The target is a DUF86 domain-containing protein. Its binding site is mostly helical, with hydrophobic patches, several acidic side chains and a small contribution from a loop.

Target sequence: MKSRLGDKVRLLHIKEAIIEVLSYVDGVNFEAFEANSMIYNASIRQLEVIGEASNRLSEELRKQYPNIPWRQIVGLRNMLIHEYFGVDINIVWDVIRNELPPLLITINEMIDLLEEE

Starting nanobody (VHH): QVQLQESGGGLVQPGSSLRLSCAASGFTFSKFAMHWVRQAPGKGPEWVSIISGDGKYQNYATSVKGRFSISRDNPSKTLYLQMNSLRPEDSAVYYCARDLLFMPFRDKKELEAYRGQGTQVTVSS

Modelled complex:
């Protein structure tokens, strides 16, 4: 039976992956990001880790945060990589720059609430 | 039903300060992280700032970090954005919002249900 026992570990994995991606783009503009396949492929890999760890979160925890778009987060890889058209680098960049920083705040709040239990 | 009302915008000169307010009702305000988002004419929405439900954590878009400060008063159900050292590129309609994560991947009707009507900020010499 799924439980909240492992949710803290999964949230920590999500947090670590977000911090890692943000470090990849620190001081990097979009032109440099687009031109450097090592940076954007490493970034996409971390986005996959975020989705995989989010998929392993308990339904109990996810129900406590119904305003978080869990379906989109779990499916990040599929939203960013089209099998027939390849990677949409503009969307990858937008997620990293505009979506991961606010998500990190929410993840930290969730970790704190679990620690208080 | 979620209701959010922004206020405090206006026409100001570069270098000025403004304080935006957002009055919230229709939900338990303290249980939700709150966001500021802005949209300039002809551009997509741009995330500006987030604050956690208890106010413990905040973060900012790189373009406003060090100049803008987000805060909340949970007893009065009010969200604030203090904007200092305003620049012409800060000109936009500013929205407060609840559930704004992953905006490009979400239905427009869904996003509009969780934001206010906006307040116009214009920075012009």
């Amino acid at each position: 039976m799924k439980s909240r026992l492992g949710d803290k570990v999964r949230l920590l994995h999500i947090k670590e992956a977000i911090i890692e991606v943000l470090s990849y783009v620190d001081g990097v503009n979009f032109e440099a990001f687009e031109a450097n396949s090592m940076i954007y492929n490493a970034s996409i890999r971390q986005l996959e880790v975020i989705g995989e760890a989010s998929n392993r979160l308990s339904e109990e925890l996810r129900k406590q945060y119904p305003n978080i778009p869990w379906r989109q987060i779990v499916g990040l890889r599929n939203m960013l990589i089209h099998e027939y058209f390849g990677v949409d680098i503009n969307i990858v960049w937008d997620v990293i720059r505009n979506e991961l920083p606010p998500l990190l705040i929410t993840i930290n709040e969730m970790i704190d609430l679990l620690e208080e239990e | 039903q979620v209701q959010l009302q922004e206020s405090g915008g206006g026409l100001v000169q570069p270098g000025s300060s403004l304080r935006l307010s957002c009055a919230a009702s229709g939900f338990t305000f303290s249980k939700f992280a709150m966001h500021w988002v802005r949209q300039a004419p002809g551009k997509g929405p741009e995330w500006v700032s987030i604050i956690s439900g208890d106010g413990k954590y905040q973060n900012y878009a790189t373009s406003v970090k060090g100049r803008f400060s987000i805060s909340r008063d949970n007893p009065s159900k009010t969200l604030y954005l203090q904007m200092n050292s305003l620049r012409p590129e800060d000109s936009a309609v500013y929205y407060c919002a609840r559930d704004l994560l992953f905006m490009p991947f979400r239905d427009k009707k869904e996003l509009e249900a969780y934001r206010g009507q906006g307040t116009q900020v214009t920075v012009s010499s």

Numbering is sequential along each chain, not by an antibody scheme. Every structure and effect here comes from a computer model's assessment of the interface, not from measurement. Each round modifies the best design so far, and swaps carry forward only if the variant outranks it.

Problem: What does L101M in CDR3 do to the starting design?

Solution: The variant is predicted to bind more weakly. L101 rests against the target's P69, P102 and L103, while the methionine variant cannot be placed reliably. Branched leucine may fit this hydrophobic patch better than a flexible chain.

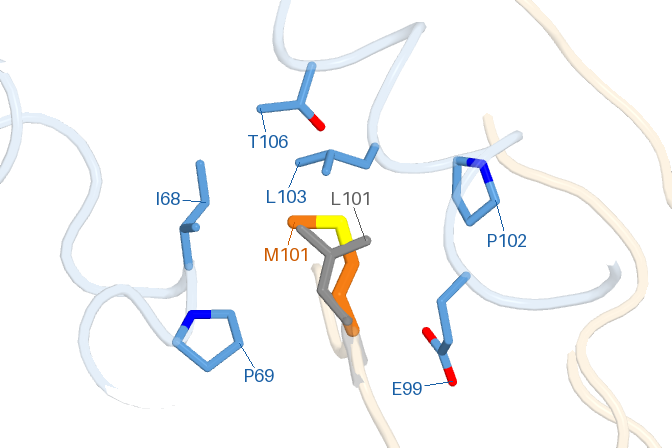
L101M is shown with the old side chain gray, the new one orange, and target residues including P69, P102 and L103 blue. The close-ups each come from a single predicted structure, whose polar contacts are dashed; the text follows the consensus of the predictions, so the two can differ.

Problem: How does I50L/R106Y, spanning CDR2 and CDR3, fare?

Solution: It underperforms in silico. Originally, I50 meets the target's P102 and I105, and R106 lies against target P69. One swap moves a branch point and the other removes a charge, but with no dependable model of the complex, neither can be singled out.

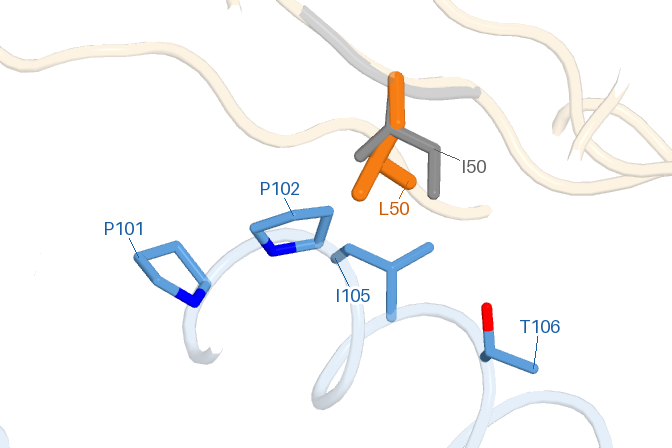
I50L is overlaid on the earlier design's pose, near target P102 and I105.

Problem: What follows from D99N/M103Q in CDR3?

Solution: Predicted binding is worse. The binder's D99 hydrogen-bonds to target N67, whereas M103 only grazes target E99. That makes D99N the likelier cause, although the swaps come together and the variant's placement is uncertain.

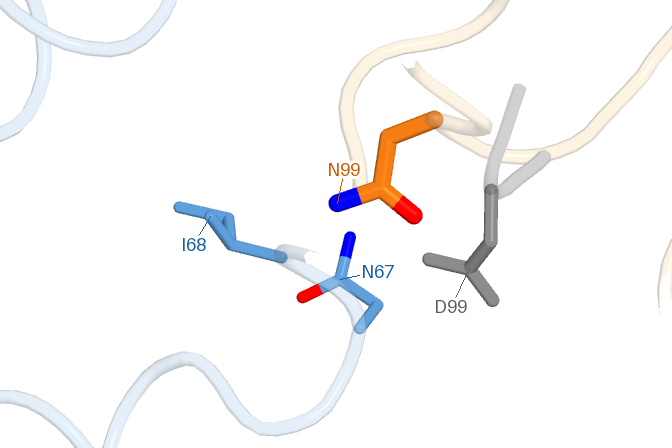
D99N is overlaid on the earlier design's pose, beside target N67 and I68.

Problem: Does N59D in CDR2 help or hurt?

Solution: This design is predicted to bind worse. N59 sits against target I105, and the new contacts cannot be determined with confidence. A charge may be costly beside that hydrophobic side chain.

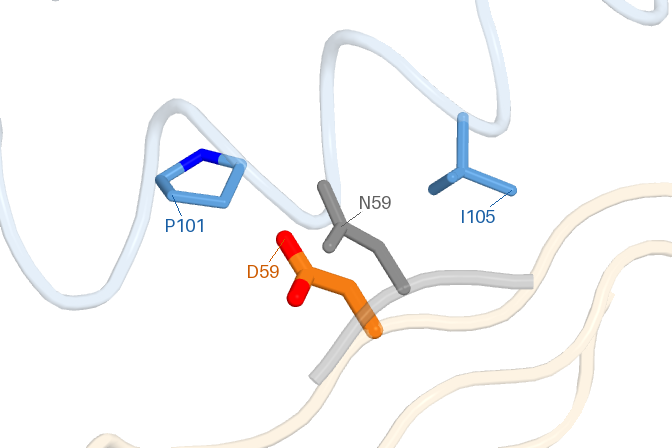
N59D appears with target P101 and I105.

Problem: What happens with D99F in CDR3?

Solution: Weaker binding is predicted. A phenylalanine side chain cannot reproduce aspartate's hydrogen bond to target N67, a plausible explanation, though the model finds no convincing arrangement for this variant.

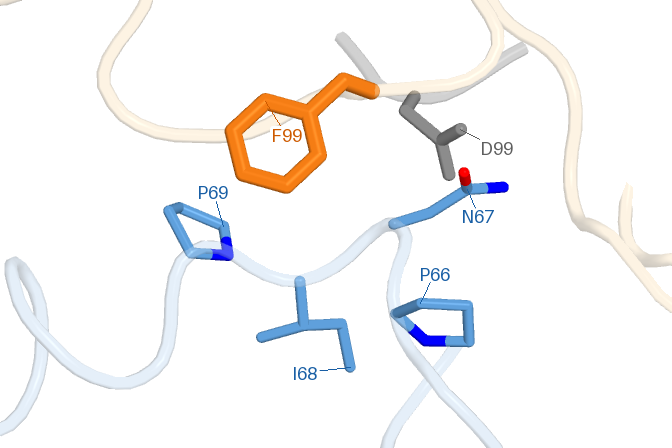
D99F is drawn beside target P66, N67, I68 and P69.

Problem: How does F32Y/D99N, in CDR1 and CDR3, compare?

Solution: The pair underperforms in silico, so the start remains the best design so far. Both original residues touch target N67. Adding a hydroxyl and removing a charge may disturb that shared contact, but the resulting geometry is unresolved.

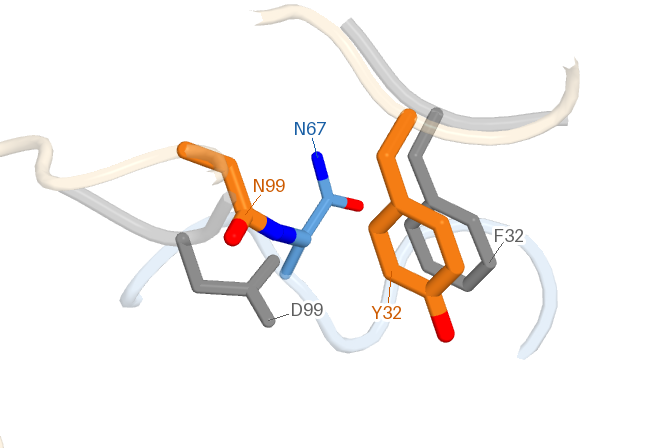
F32Y/D99N is shown with target N67.

Problem: What is the effect of G53S in CDR2?

Solution: The variant is predicted to bind far more tightly, and the swap carries forward. Glycine hydrogen-bonds to target E109 through its backbone. Serine keeps that bond and adds one from its hydroxyl, a good donor for a carboxylate, which probably anchors the loop. Elsewhere, the binder's R106 gains contact with target Q72.

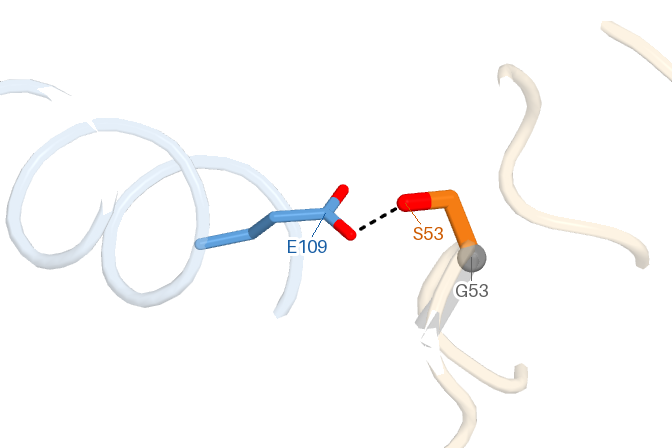
G53S appears beside target E109.

Problem: With S53 in place, what does D54N/M103A do?

Solution: It outperforms the best design so far in silico, and both swaps are kept. D54 in CDR2 puts a negative charge near target E109, while neutral asparagine merely brushes it, suggesting relief of repulsion. In CDR3, position 103 hardly meets target E99 as either methionine or alanine. This round does not separate the two contributions.

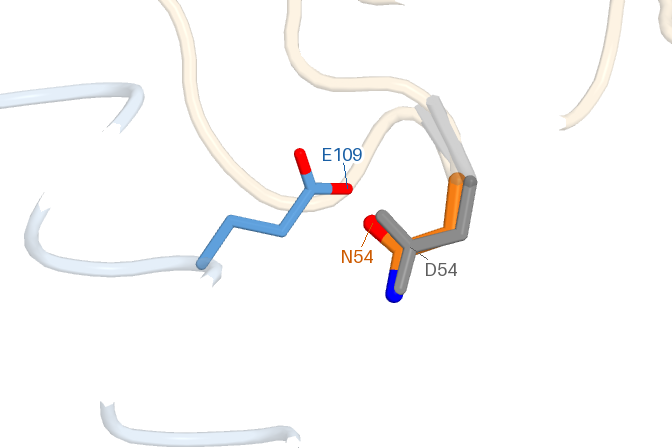
D54N is drawn with target E109.

Problem: How does the interface respond to F102Y in CDR3?

Solution: Binding is predicted to be much weaker. F102 nestles among the target's P69, I73, L76, M79, E99 and L103, and its backbone hydrogen-bonds to E99. Tyrosine retains only a glancing contact with E99, and other contacts shift, with the binder's F32 leaving target N67 and L101 leaving target P69. This largely hydrophobic pocket seems unable to accommodate the hydroxyl.

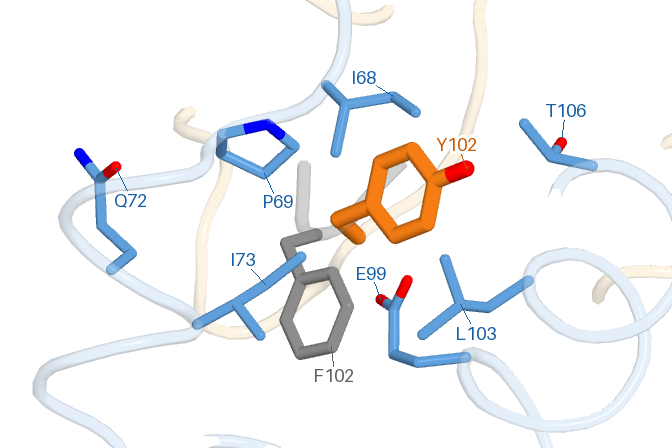
F102Y is shown with target residues including P69, I73, E99 and L103.

Problem: What comes of S53N in CDR2?

Solution: It is predicted to bind worse, so serine stays. Asparagine preserves the backbone bond to target E109 and lies against that residue, but the side-chain hydrogen bond disappears. Serine's short hydroxyl apparently has the more suitable reach.

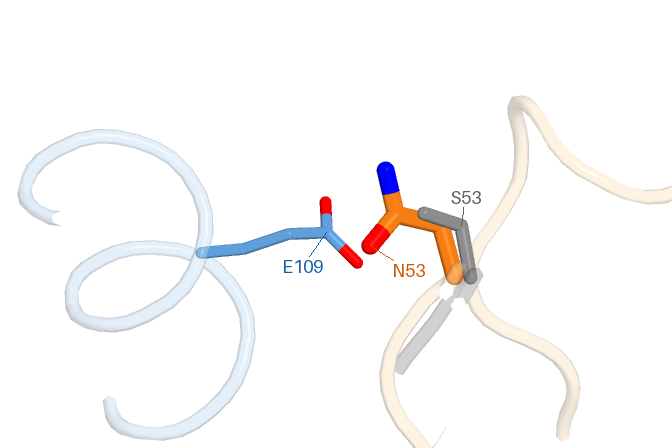
S53N appears next to target E109.

Problem: Where does L100N/A103R in CDR3 rank?

Solution: It underperforms by a wide margin in silico. L100 and A103 only skim target E99, and the variant has no trustworthy placement, so the contacts do not explain the loss.

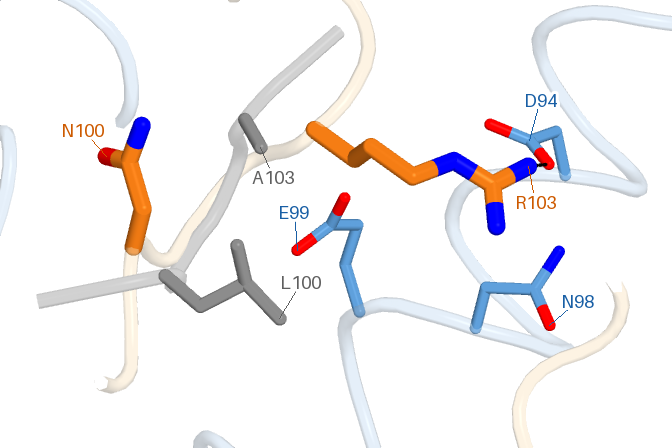
L100N/A103R is drawn with target D94, N98 and E99.

Problem: What does P104R in CDR3 change?

Solution: The design is predicted to bind more weakly. Proline scarcely reaches target E99, while arginine forms a salt bridge with target D94. However, the binder's F102 loses contact with target M79. Proline's rigidity may shape the loop in a way that matters more than the added charge pair.

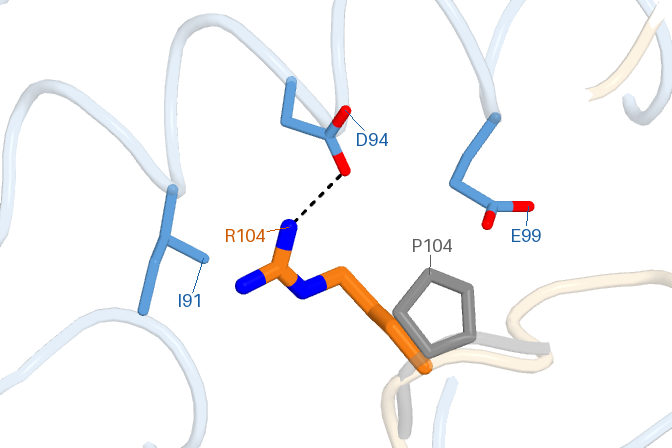
P104R is shown near target I91, D94 and E99.

Problem: How does Q58Y/F105L, in CDR2 and CDR3, perform?

Solution: Far worse binding is predicted. Position 58 stays at the fringe of target I105. F105 spans the target's M79, I91 and V95, whereas leucine reaches only M79. The binder's F102 picks up target V95, but N59 loses its hold on target P101, and L101 parts from target T106. Reduced hydrophobic coverage is a likely cause, though F105L is not tested alone.

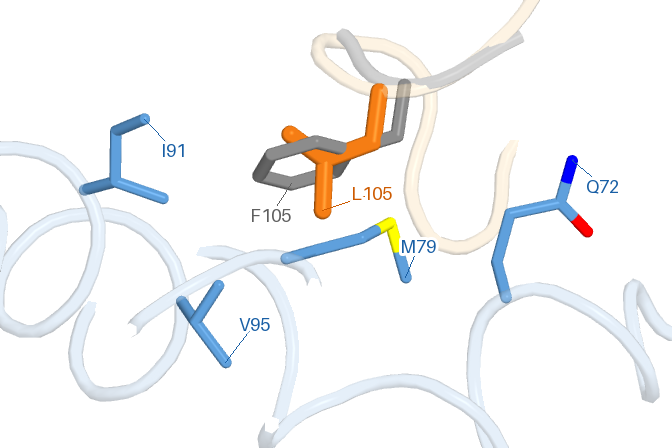
F105L appears with target Q72, M79, I91 and V95.

Problem: What does D99N do as a single swap?

Solution: It is predicted to bind far more weakly than the best design so far. Asparagine still touches target N67, but its hydrogen bond goes to that residue's backbone, and the binder's N59 loses packing against target P101. Together with the earlier rounds at position 99, this suggests that the carboxylate itself matters.

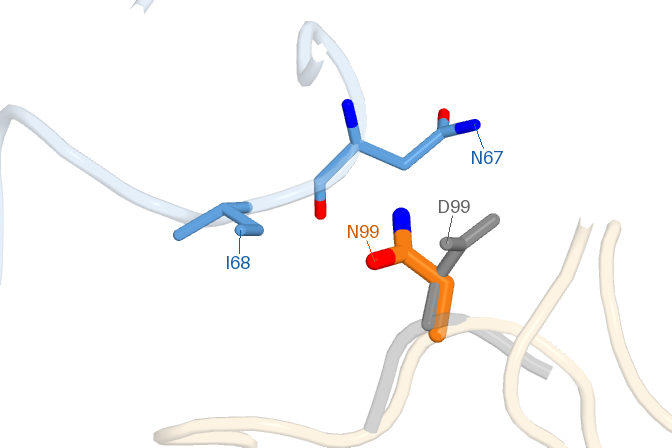
D99N is drawn beside target N67 and I68.

Problem: What results from Y57R in CDR2?

Solution: The variant underperforms in silico. Y57 lies along the target's I105, N108, E109 and D112 and hydrogen-bonds to D112. Arginine keeps the I105 and N108 contacts and forms a salt bridge with D112, but the binder's K56 loses its own bridge there. Packing also lapses between binder N59 and target P101, and between binder D99 and target N67. Arginine seems to replace an existing charge pair while giving up the ring's broad surface.

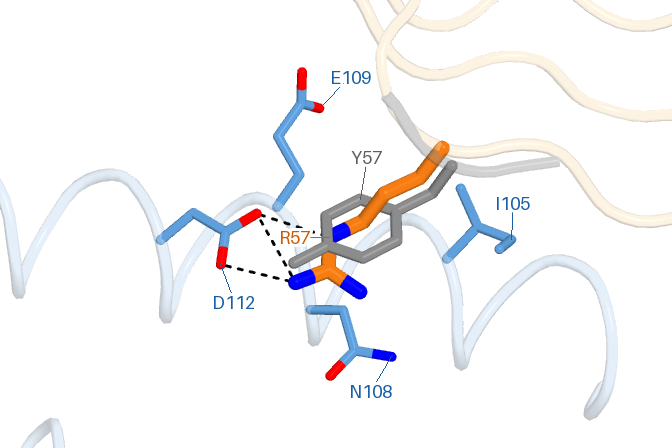
Y57R is shown with target I105, N108, E109 and D112.

The best design overall carries G53S/D54N/M103A and is predicted to bind far more tightly than the start, with a confidently modelled interface.

Final sequence: QVQLQESGGGLVQPGSSLRLSCAASGFTFSKFAMHWVRQAPGKGPEWVSIISSNGKYQNYATSVKGRFSISRDNPSKTLYLQMNSLRPEDSAVYYCARDLLFAPFRDKKELEAYRGQGTQVTVSS

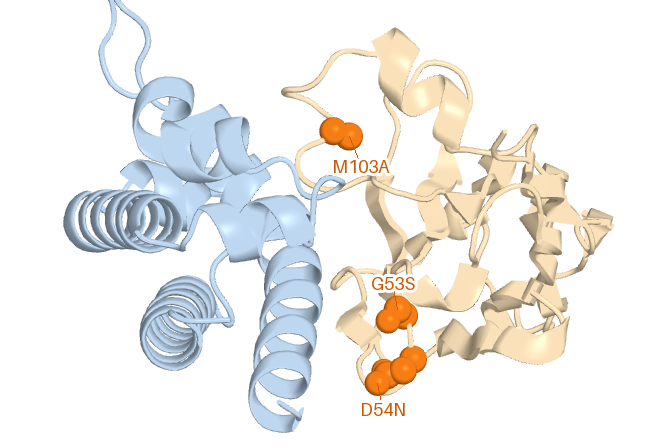
The final complex shows the target in pale blue, the binder in pale orange, and the side chains changed by G53S/D54N/M103A as orange spheres.

Against this target, the predictions favor a hydrophobic CDR3 surface: leucine at 101 against target P69, P102 and L103, phenylalanine at 102 in the pocket around target I73 and L76, and probably phenylalanine at 105 across target M79, I91 and V95. Alongside these, they favor aspartate at 99 facing target N67 and proline at 104.

In CDR2, they favor a small hydrogen-bond donor, serine, at 53 for target E109, and probably a neutral residue at 54. The binder's K56 and Y57 engage target D112, while neutral N59, with I50 and framework W47, covers the patch formed by target P101, P102 and I105.

The modelled results argue against a hydroxyl on the ring at 102, a negative charge at 59, and the loss of aspartate at 99. They also disfavor arginine at 57 or 104, where a new salt bridge comes at the expense of existing contacts.